Biochemist: The starting design is a nanobody, numbered sequentially along its chain: DVQLQESGGGSVQAGGSLTLSCTASGLISSIISMGWYRQAPGKERELIATIVDYRPPYYKDSVQGRFIITRDNTGDNTKSTVTLQMNRLKPEDTAVYYCNTIDRRNLKQTWGQGTRVTVSS

Its target is a YgiT-type zinc finger protein from Chloroflexota: MAMAKCPTCGAVHGAWRQEEPQQVIPMLQKMLGLPPFLERVTCGVCGSTLCTKNLLPPDSPVPSLREQQGLAPLAPQVA

Structure prediction before any mutation:
């Protein structure tokens, strides 16, 4: 998979695992203009499951949740 | 993960009022939606009121004008609280009320333990 920055841990990597799509409840479909299903992936560094649309470009200035808590992004090395 | 703590609830006569409170702690910066569902015996759990992001509150038609959901905007970044003011209560409002959050990253839901509300004639 292409390189992306994890919005949870901040690691920039290509180690993403495809998951079953997430069904979107009707309220969110209406309020946020979302489709009935969203594709999901799991970060190979931190294990966080995410809707694919929420992945960040590798050089994105948008802070991950980890960085918002004042912590450095995780290293991209996966065992 | 997010942990939810509910408070409020109890028994009241028709026409009375109750206030429910729900406080989320843990990874609260990932929350996109906080609100309330209810479930009466033999019925499906139904959405009553919710706040999604910074949008105006959503209300189920049957509670519109009687219930008010409010976000607590105190400066405590470790917790997020919503309250549900329930006015002019009717016997058909009798149910277990569940606090609910939705994670913006994967849209998965987290549920509170449930708070019983009984409205007697």
């Amino acid at each position: 998979m292409a390189m992306a920055k994890c919005p949870t841990c901040g690691a920039v990597h290509g180690a993403w695992r495809q998951e079953e799509p997430q069904q979107v409840i009707p309220m969110l479909q209406k309020m946020l203009g979302l489709p009935p299903f969203l594709e999901r992936v799991t970060c190979g560094v931190c294990g966080s499951t995410l809707c694919t649309k929420n992945l960040l470009p590798p050089d994105s200035p948008v802070p991950s949740l980890r960085e918002q808590q004042g912590l450095a992004p995780l290293a991209p090395q996966v065992a | 993960d997010v942990q939810l703590q509910e408070s409020g609830g109890g028994s009241v006569q028709a026409g009375g009022s109750l206030t429910l409170s729900c406080t989320a702690s843990g990874l609260i910066s990932s929350i996109i939606s906080m609100g309330w569902y209810r479930q009466a015996p033999g019925k499906e759990r139904e959405l009553i009121a919710t706040i999604v992001d910074y949008r105006p509150p959503y209300y189920k038609d049957s509670v519109q004008g009687r219930f008010i959901i409010t976000r607590d905007n105190t400066g405590d970044n470790t917790k997020s609280t919503v309250t549900l003011q329930m006015n002019r209560l009717k016997p058909e409002d009798t149910a277990v009320y569940y606090c609910n959050t939705i994670d913006r990253r994967n849209l998965k839901q987290t549920w509170g333990q449930g708070t019983r509300v009984t409205v007697s004639s």

How does it sit?

Structural biologist: All structures and binding outcomes here are computed, not measured. The binder's CDR2 covers a hydrophobic target helix carrying M27, L28, M31 and L32. CDR3 hydrogen-bonds along the target's S48 to C51 strand, and CDR1 reaches target L65. This design is our first baseline.

Biochemist: Does S33F/L107K make it a weaker binder?

Structural biologist: Yes, it is predicted to be much weaker. Binder S33 only grazes target M27, while binder L107 rests against target V24 and L38. The candidate has no reliable pose, but a charge on that greasy patch is a plausible cost.

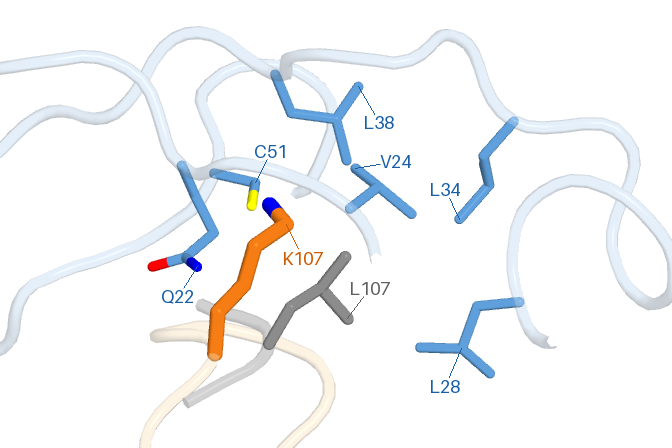
L107K overlaid on the baseline pose, with the old side chain gray, the new one orange and target residues, including V24 and L38, blue. The close-ups each come from a single predicted structure, whose polar contacts are dashed; the text counts only contacts that most of the models share.

Biochemist: Is T50Y/R104Y worth making?

Structural biologist: Probably not; predicted binding falls sharply. Binder T50 lies against target M27, and binder R104 makes a backbone hydrogen bond with target N54. Either ring might crowd its site, though no dependable pose shows this.

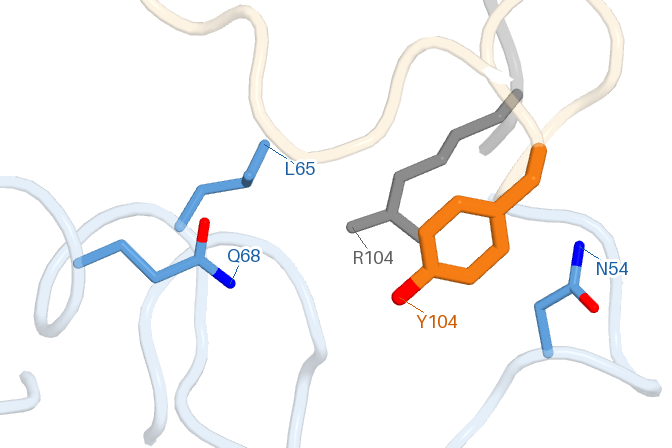
R104Y with target N54, L65 and Q68.

Biochemist: Would I102L/R104Y compromise the binder's hold?

Structural biologist: Yes, severely, by prediction. Binder I102 normally meets target L28, and leucine branches differently. Both candidates containing R104Y lack a convincing pose, which casts suspicion on that edit without isolating it.

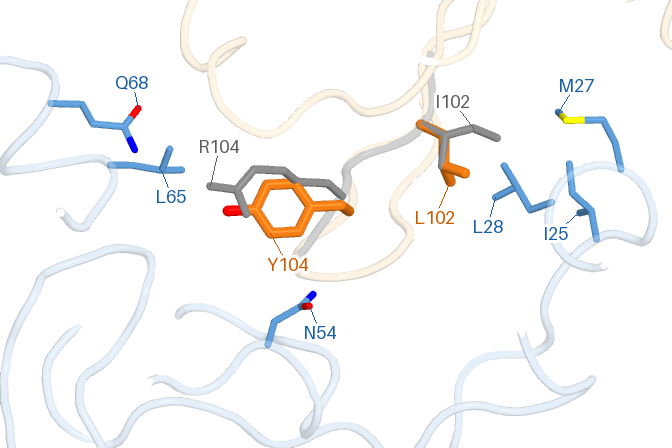
I102L/R104Y overlaid on the baseline pose, with target L28 and N54.

Biochemist: Does S29A/Y58N weaken binding?

Structural biologist: Yes, a large loss is predicted. Binder S29 only brushes target L65, Q68 and Q69, as binder Y58 does target M31. Such light contacts don't explain why the pose becomes uncertain.

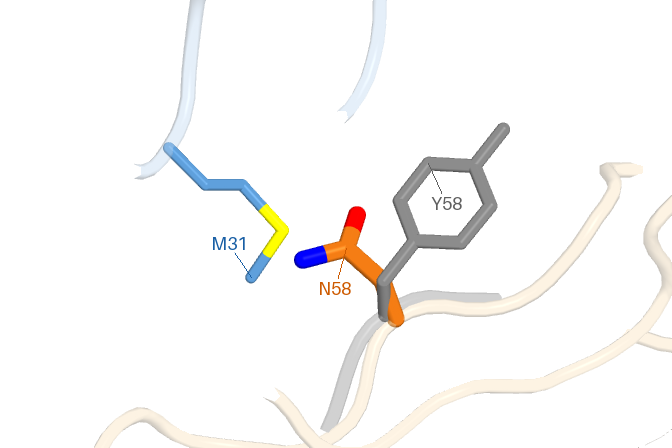
Y58N beside target M31.

Biochemist: What about P56N/N106K? Worth it?

Structural biologist: Probably not; expected binding drops steeply. Binder P56 skims target M31, while binder N106 hydrogen-bonds to the target's T49 backbone and leans on its T49 and L50. The candidate cannot be placed reliably; lysine may be too long for that bond, and removing proline may loosen CDR2.

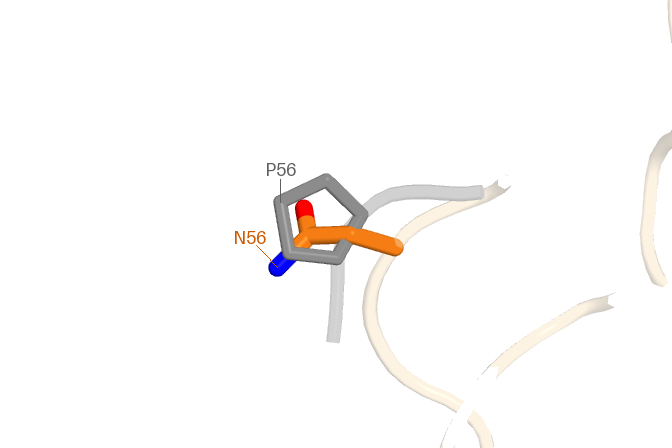
P56N overlaid on the baseline pose, with no target residue near enough to draw.

Biochemist: Would S29E/R105E loosen the hold?

Structural biologist: Yes, the modelled hold is far weaker. Binder R105 hydrogen-bonds to target T8 and S48, lies along target L50 and L65, and makes backbone bonds with target C51 and N54. No trustworthy pose emerges, but shorter, negative glutamate probably cannot replace that side chain.

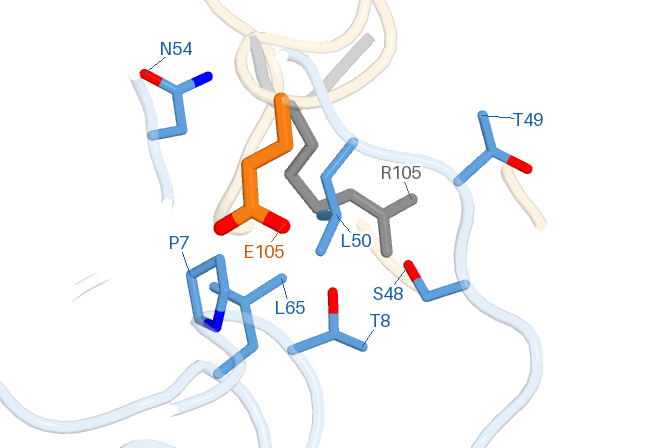
R105E overlaid on the baseline pose, with target T8, S48, L50 and L65.

Biochemist: Does I32M/T50W/L107Q make a weaker binder?

Structural biologist: Yes, far weaker in the prediction. Binder I32 hardly reaches target L32. Tryptophan could crowd target M27, and glutamine puts a polar amide by target V24 and L38, but the pose is too uncertain to say.

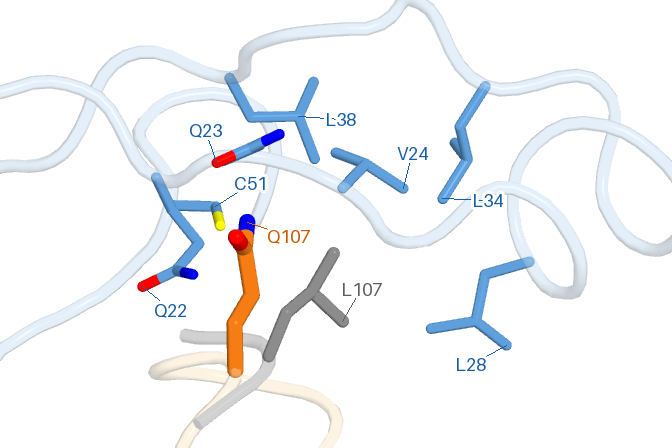
L107Q overlaid on the baseline pose, with target V24 and L38.

Biochemist: Is V52I/R55G worthwhile?

Structural biologist: Probably not; a steep fall is predicted. Binder V52 nestles among target M27, L28, M31 and L32, and binder R55 covers the last two while hydrogen-bonding to the M31 backbone. Glycine removes that cover and isoleucine may overfill the space, though the candidate's placement is unresolved.

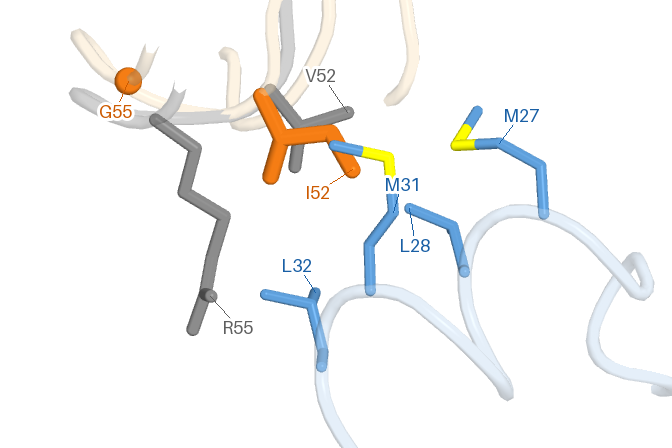
V52I/R55G overlaid on the baseline pose, with target M27, L28, M31 and L32.

Biochemist: Would S29G/Y58L compromise the hold?

Structural biologist: Unlikely; it is predicted to tighten. Binder L58 settles against target M31, which tyrosine only brushed, and leucine suits methionine's nonpolar chain. Binder G29 makes little contact, but its flexibility may help neighbouring S30, which now meets target L65. Both edits enter the baseline.

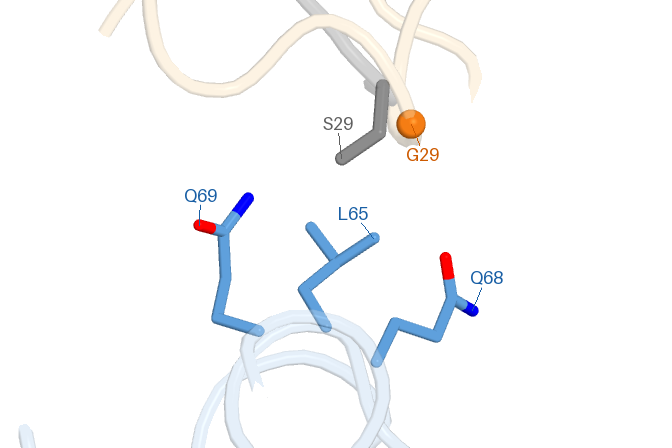
S29G with target L65, Q68 and Q69.

Biochemist: Does K108R/Q109N weaken binding?

Structural biologist: Yes, predicted binding is weaker. Binder K108 grazes target Q22, whereas arginine sits near target R40, where the like charges probably repel. Binder N109 loses glutamine's faint touch on target I25. Binder L58 gains target M27, but binder S30 slips off target L65.

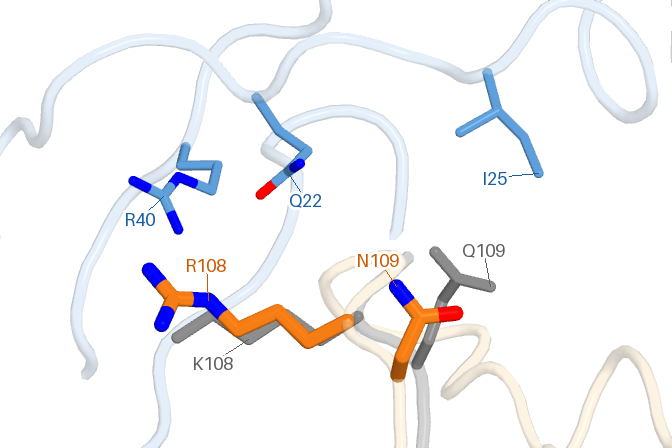
K108R/Q109N with target Q22, I25 and R40.

Biochemist: Is G29N/K108E worth it?

Structural biologist: Probably, yes; a gain is predicted. Both positions previously made only glancing contacts. Now binder N29 hydrogen-bonds to target Q68, and binder E108 forms a salt bridge with target R40, although binder S30 eases off target L65. Either new bond could drive the gain, and both edits join the baseline.

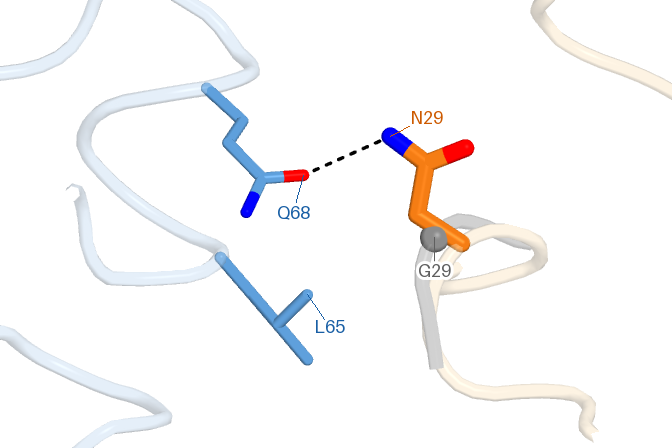
G29N with target L65 and Q68.

Biochemist: Would S30G/R104E undermine the hold?

Structural biologist: Yes, greatly, according to the prediction. Binder S30 scarcely meets target L65, and binder R104's bond to target N54 involves backbone, so the contacts leave the loss of a clear pose unexplained.

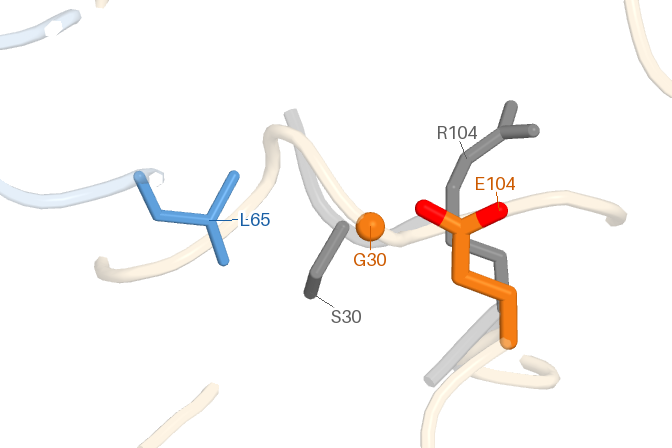
S30G/R104E overlaid on the baseline pose, with target L65.

Biochemist: Does L27N/R105F give a weaker binder?

Structural biologist: Yes, weaker as modelled. Binder F105 keeps target L50, L65 and the C51 backbone bond and adds target P7, but cannot make arginine's hydrogen bonds to target T8 and S48. Binder N27 only skims target L65, where leucine packed, and binder N106 loses packing against target T49. Lost bonds and lost packing may both matter.

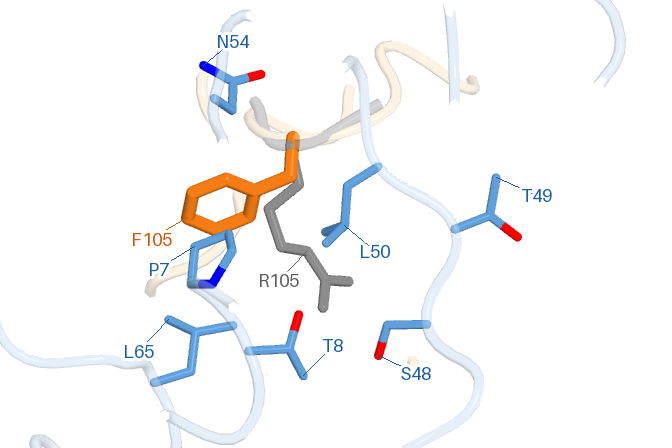
R105F with target P7, T8, S48, L50 and L65.

Biochemist: Is L58E/L107N worth a try?

Structural biologist: Probably not; computed binding falls heavily. Binder L58 lies lightly by target M27 and M31, and binder L107 covers target V24 and L38. There is no credible pose, but polar replacements presumably suit neither hydrophobic patch.

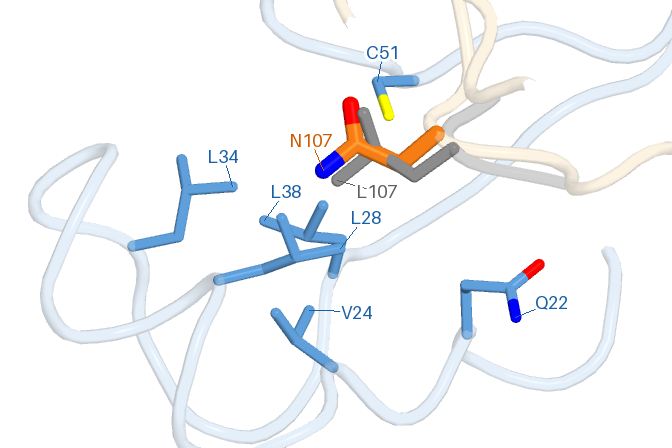
L107N with target V24, L34 and L38.

Biochemist: Would I102Y/R105W/N106V compromise the hold?

Structural biologist: Yes, a major loss is expected. Binder I102 sits against target I25 and L28, where tyrosine may be too large. The other edits remove side chains that hydrogen-bond to target T8, S48 and T49. With three edits and an uncertain pose, the blame cannot be divided.

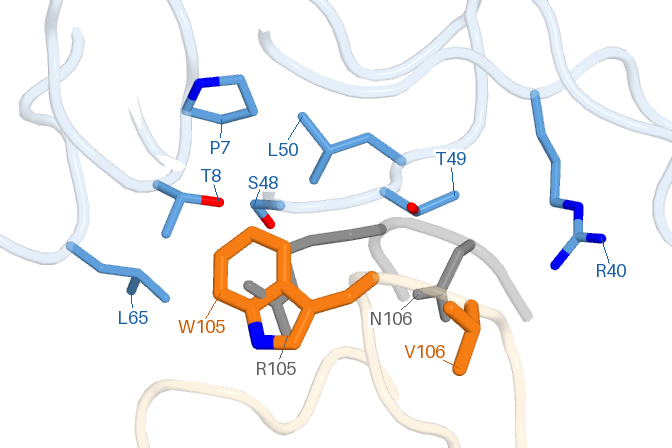
R105W/N106V with target T8, S48, T49 and L50.

Biochemist: Does R55V/L58G weaken binding?

Structural biologist: Yes, predicted binding is far weaker. Binder V55 loses arginine's hydrogen bond and packing at target M31, and binder G58 offers no side chain there. Binder V52 also loses target M27 and L28. Binder I32 and T50 pick up target L32 and M31 respectively, apparently too little to compensate.

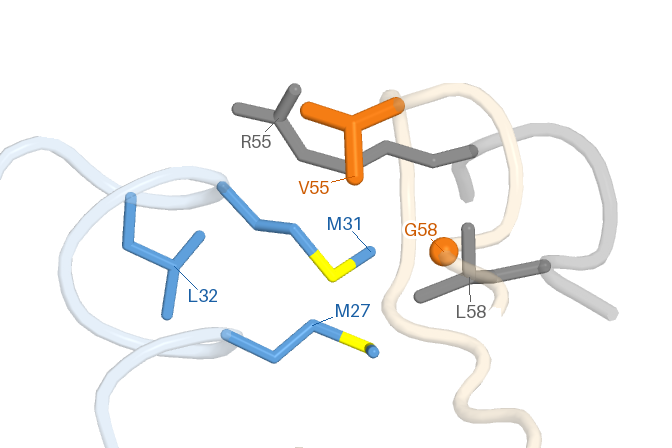
R55V/L58G with target M27, M31 and L32.

Biochemist: How about L27W/I32L/S33A? Worth making?

Structural biologist: Probably, yes; binding is predicted to improve. Binder L27 packed only against target L65, whereas tryptophan's broad ring spans target T8, L65, R66 and Q69. Binder residue 32 goes from grazing target L32 to resting on target L28, while binder residue 33 still has no steady contact. Binder L58 gains target M27, and binder V52 gives up target L28 and L32. Wider CDR1 packing plausibly explains the gain, and all three edits enter the baseline.

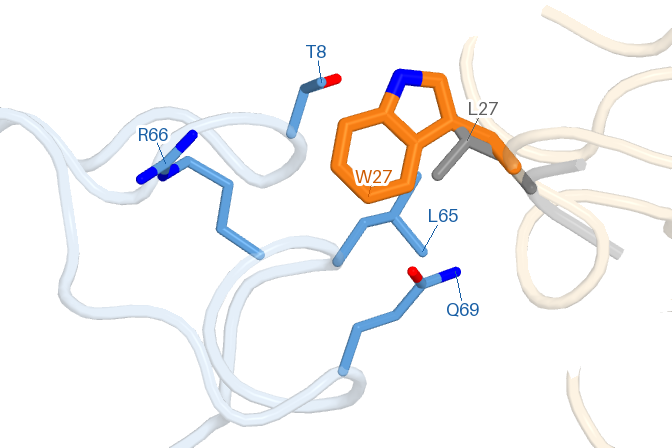
L27W with target T8, L65, R66 and Q69.

Biochemist: Would G26P/R105K loosen the hold?

Structural biologist: Yes, drastically, in the prediction. Binder G26 only brushes target Q69, but proline could distort its loop. Lysine keeps binder R105's charge without the forked group that bonds to target T8 and S48. Lacking a reliable pose, either explanation remains possible.

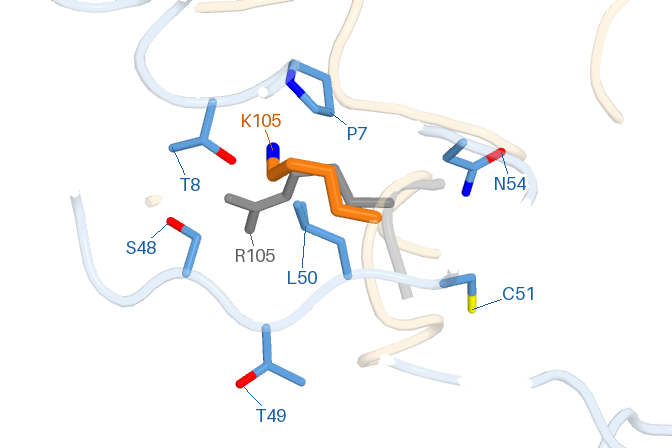
R105K with target T8, S48, L50 and C51.

Biochemist: Which design comes out best overall?

Structural biologist: The one carrying L27W/S29N/I32L/S33A/Y58L/K108E, which has a confidently modelled interface and far better predicted binding than the start: DVQLQESGGGSVQAGGSLTLSCTASGWINSILAMGWYRQAPGKERELIATIVDYRPPLYKDSVQGRFIITRDNTGDNTKSTVTLQMNRLKPEDTAVYYCNTIDRRNLEQTWGQGTRVTVSS

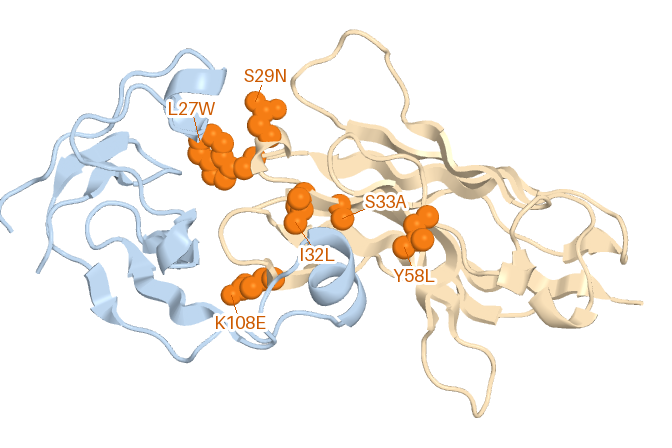
The final complex, with the target pale blue, the binder pale orange and side chains that differ from the start as orange spheres.

Biochemist: So what does this target want from a binder?

Structural biologist: The predictions favor hydrogen bonds to the target's S48 to C51 strand from binder R105 and N106, with binder L107 covering target V24 and L38. They favor nonpolar side chains over the target's M27 to M31 stretch, from binder L32, L47, V52, L58 and I102, helped by the long chain of binder R55. Around these, they favor a broad aromatic at binder 27, a hydrogen-bonding amide at binder 29 for target Q68, and an acid at binder 108 for target R40.

Because the edits come in groups, each preference is an inference. The predictions argue against polar residues at binder 107, a positive charge facing target R40, large rings at binder 50, short side chains at binder 55, and replacing binder R104, R105 or N106.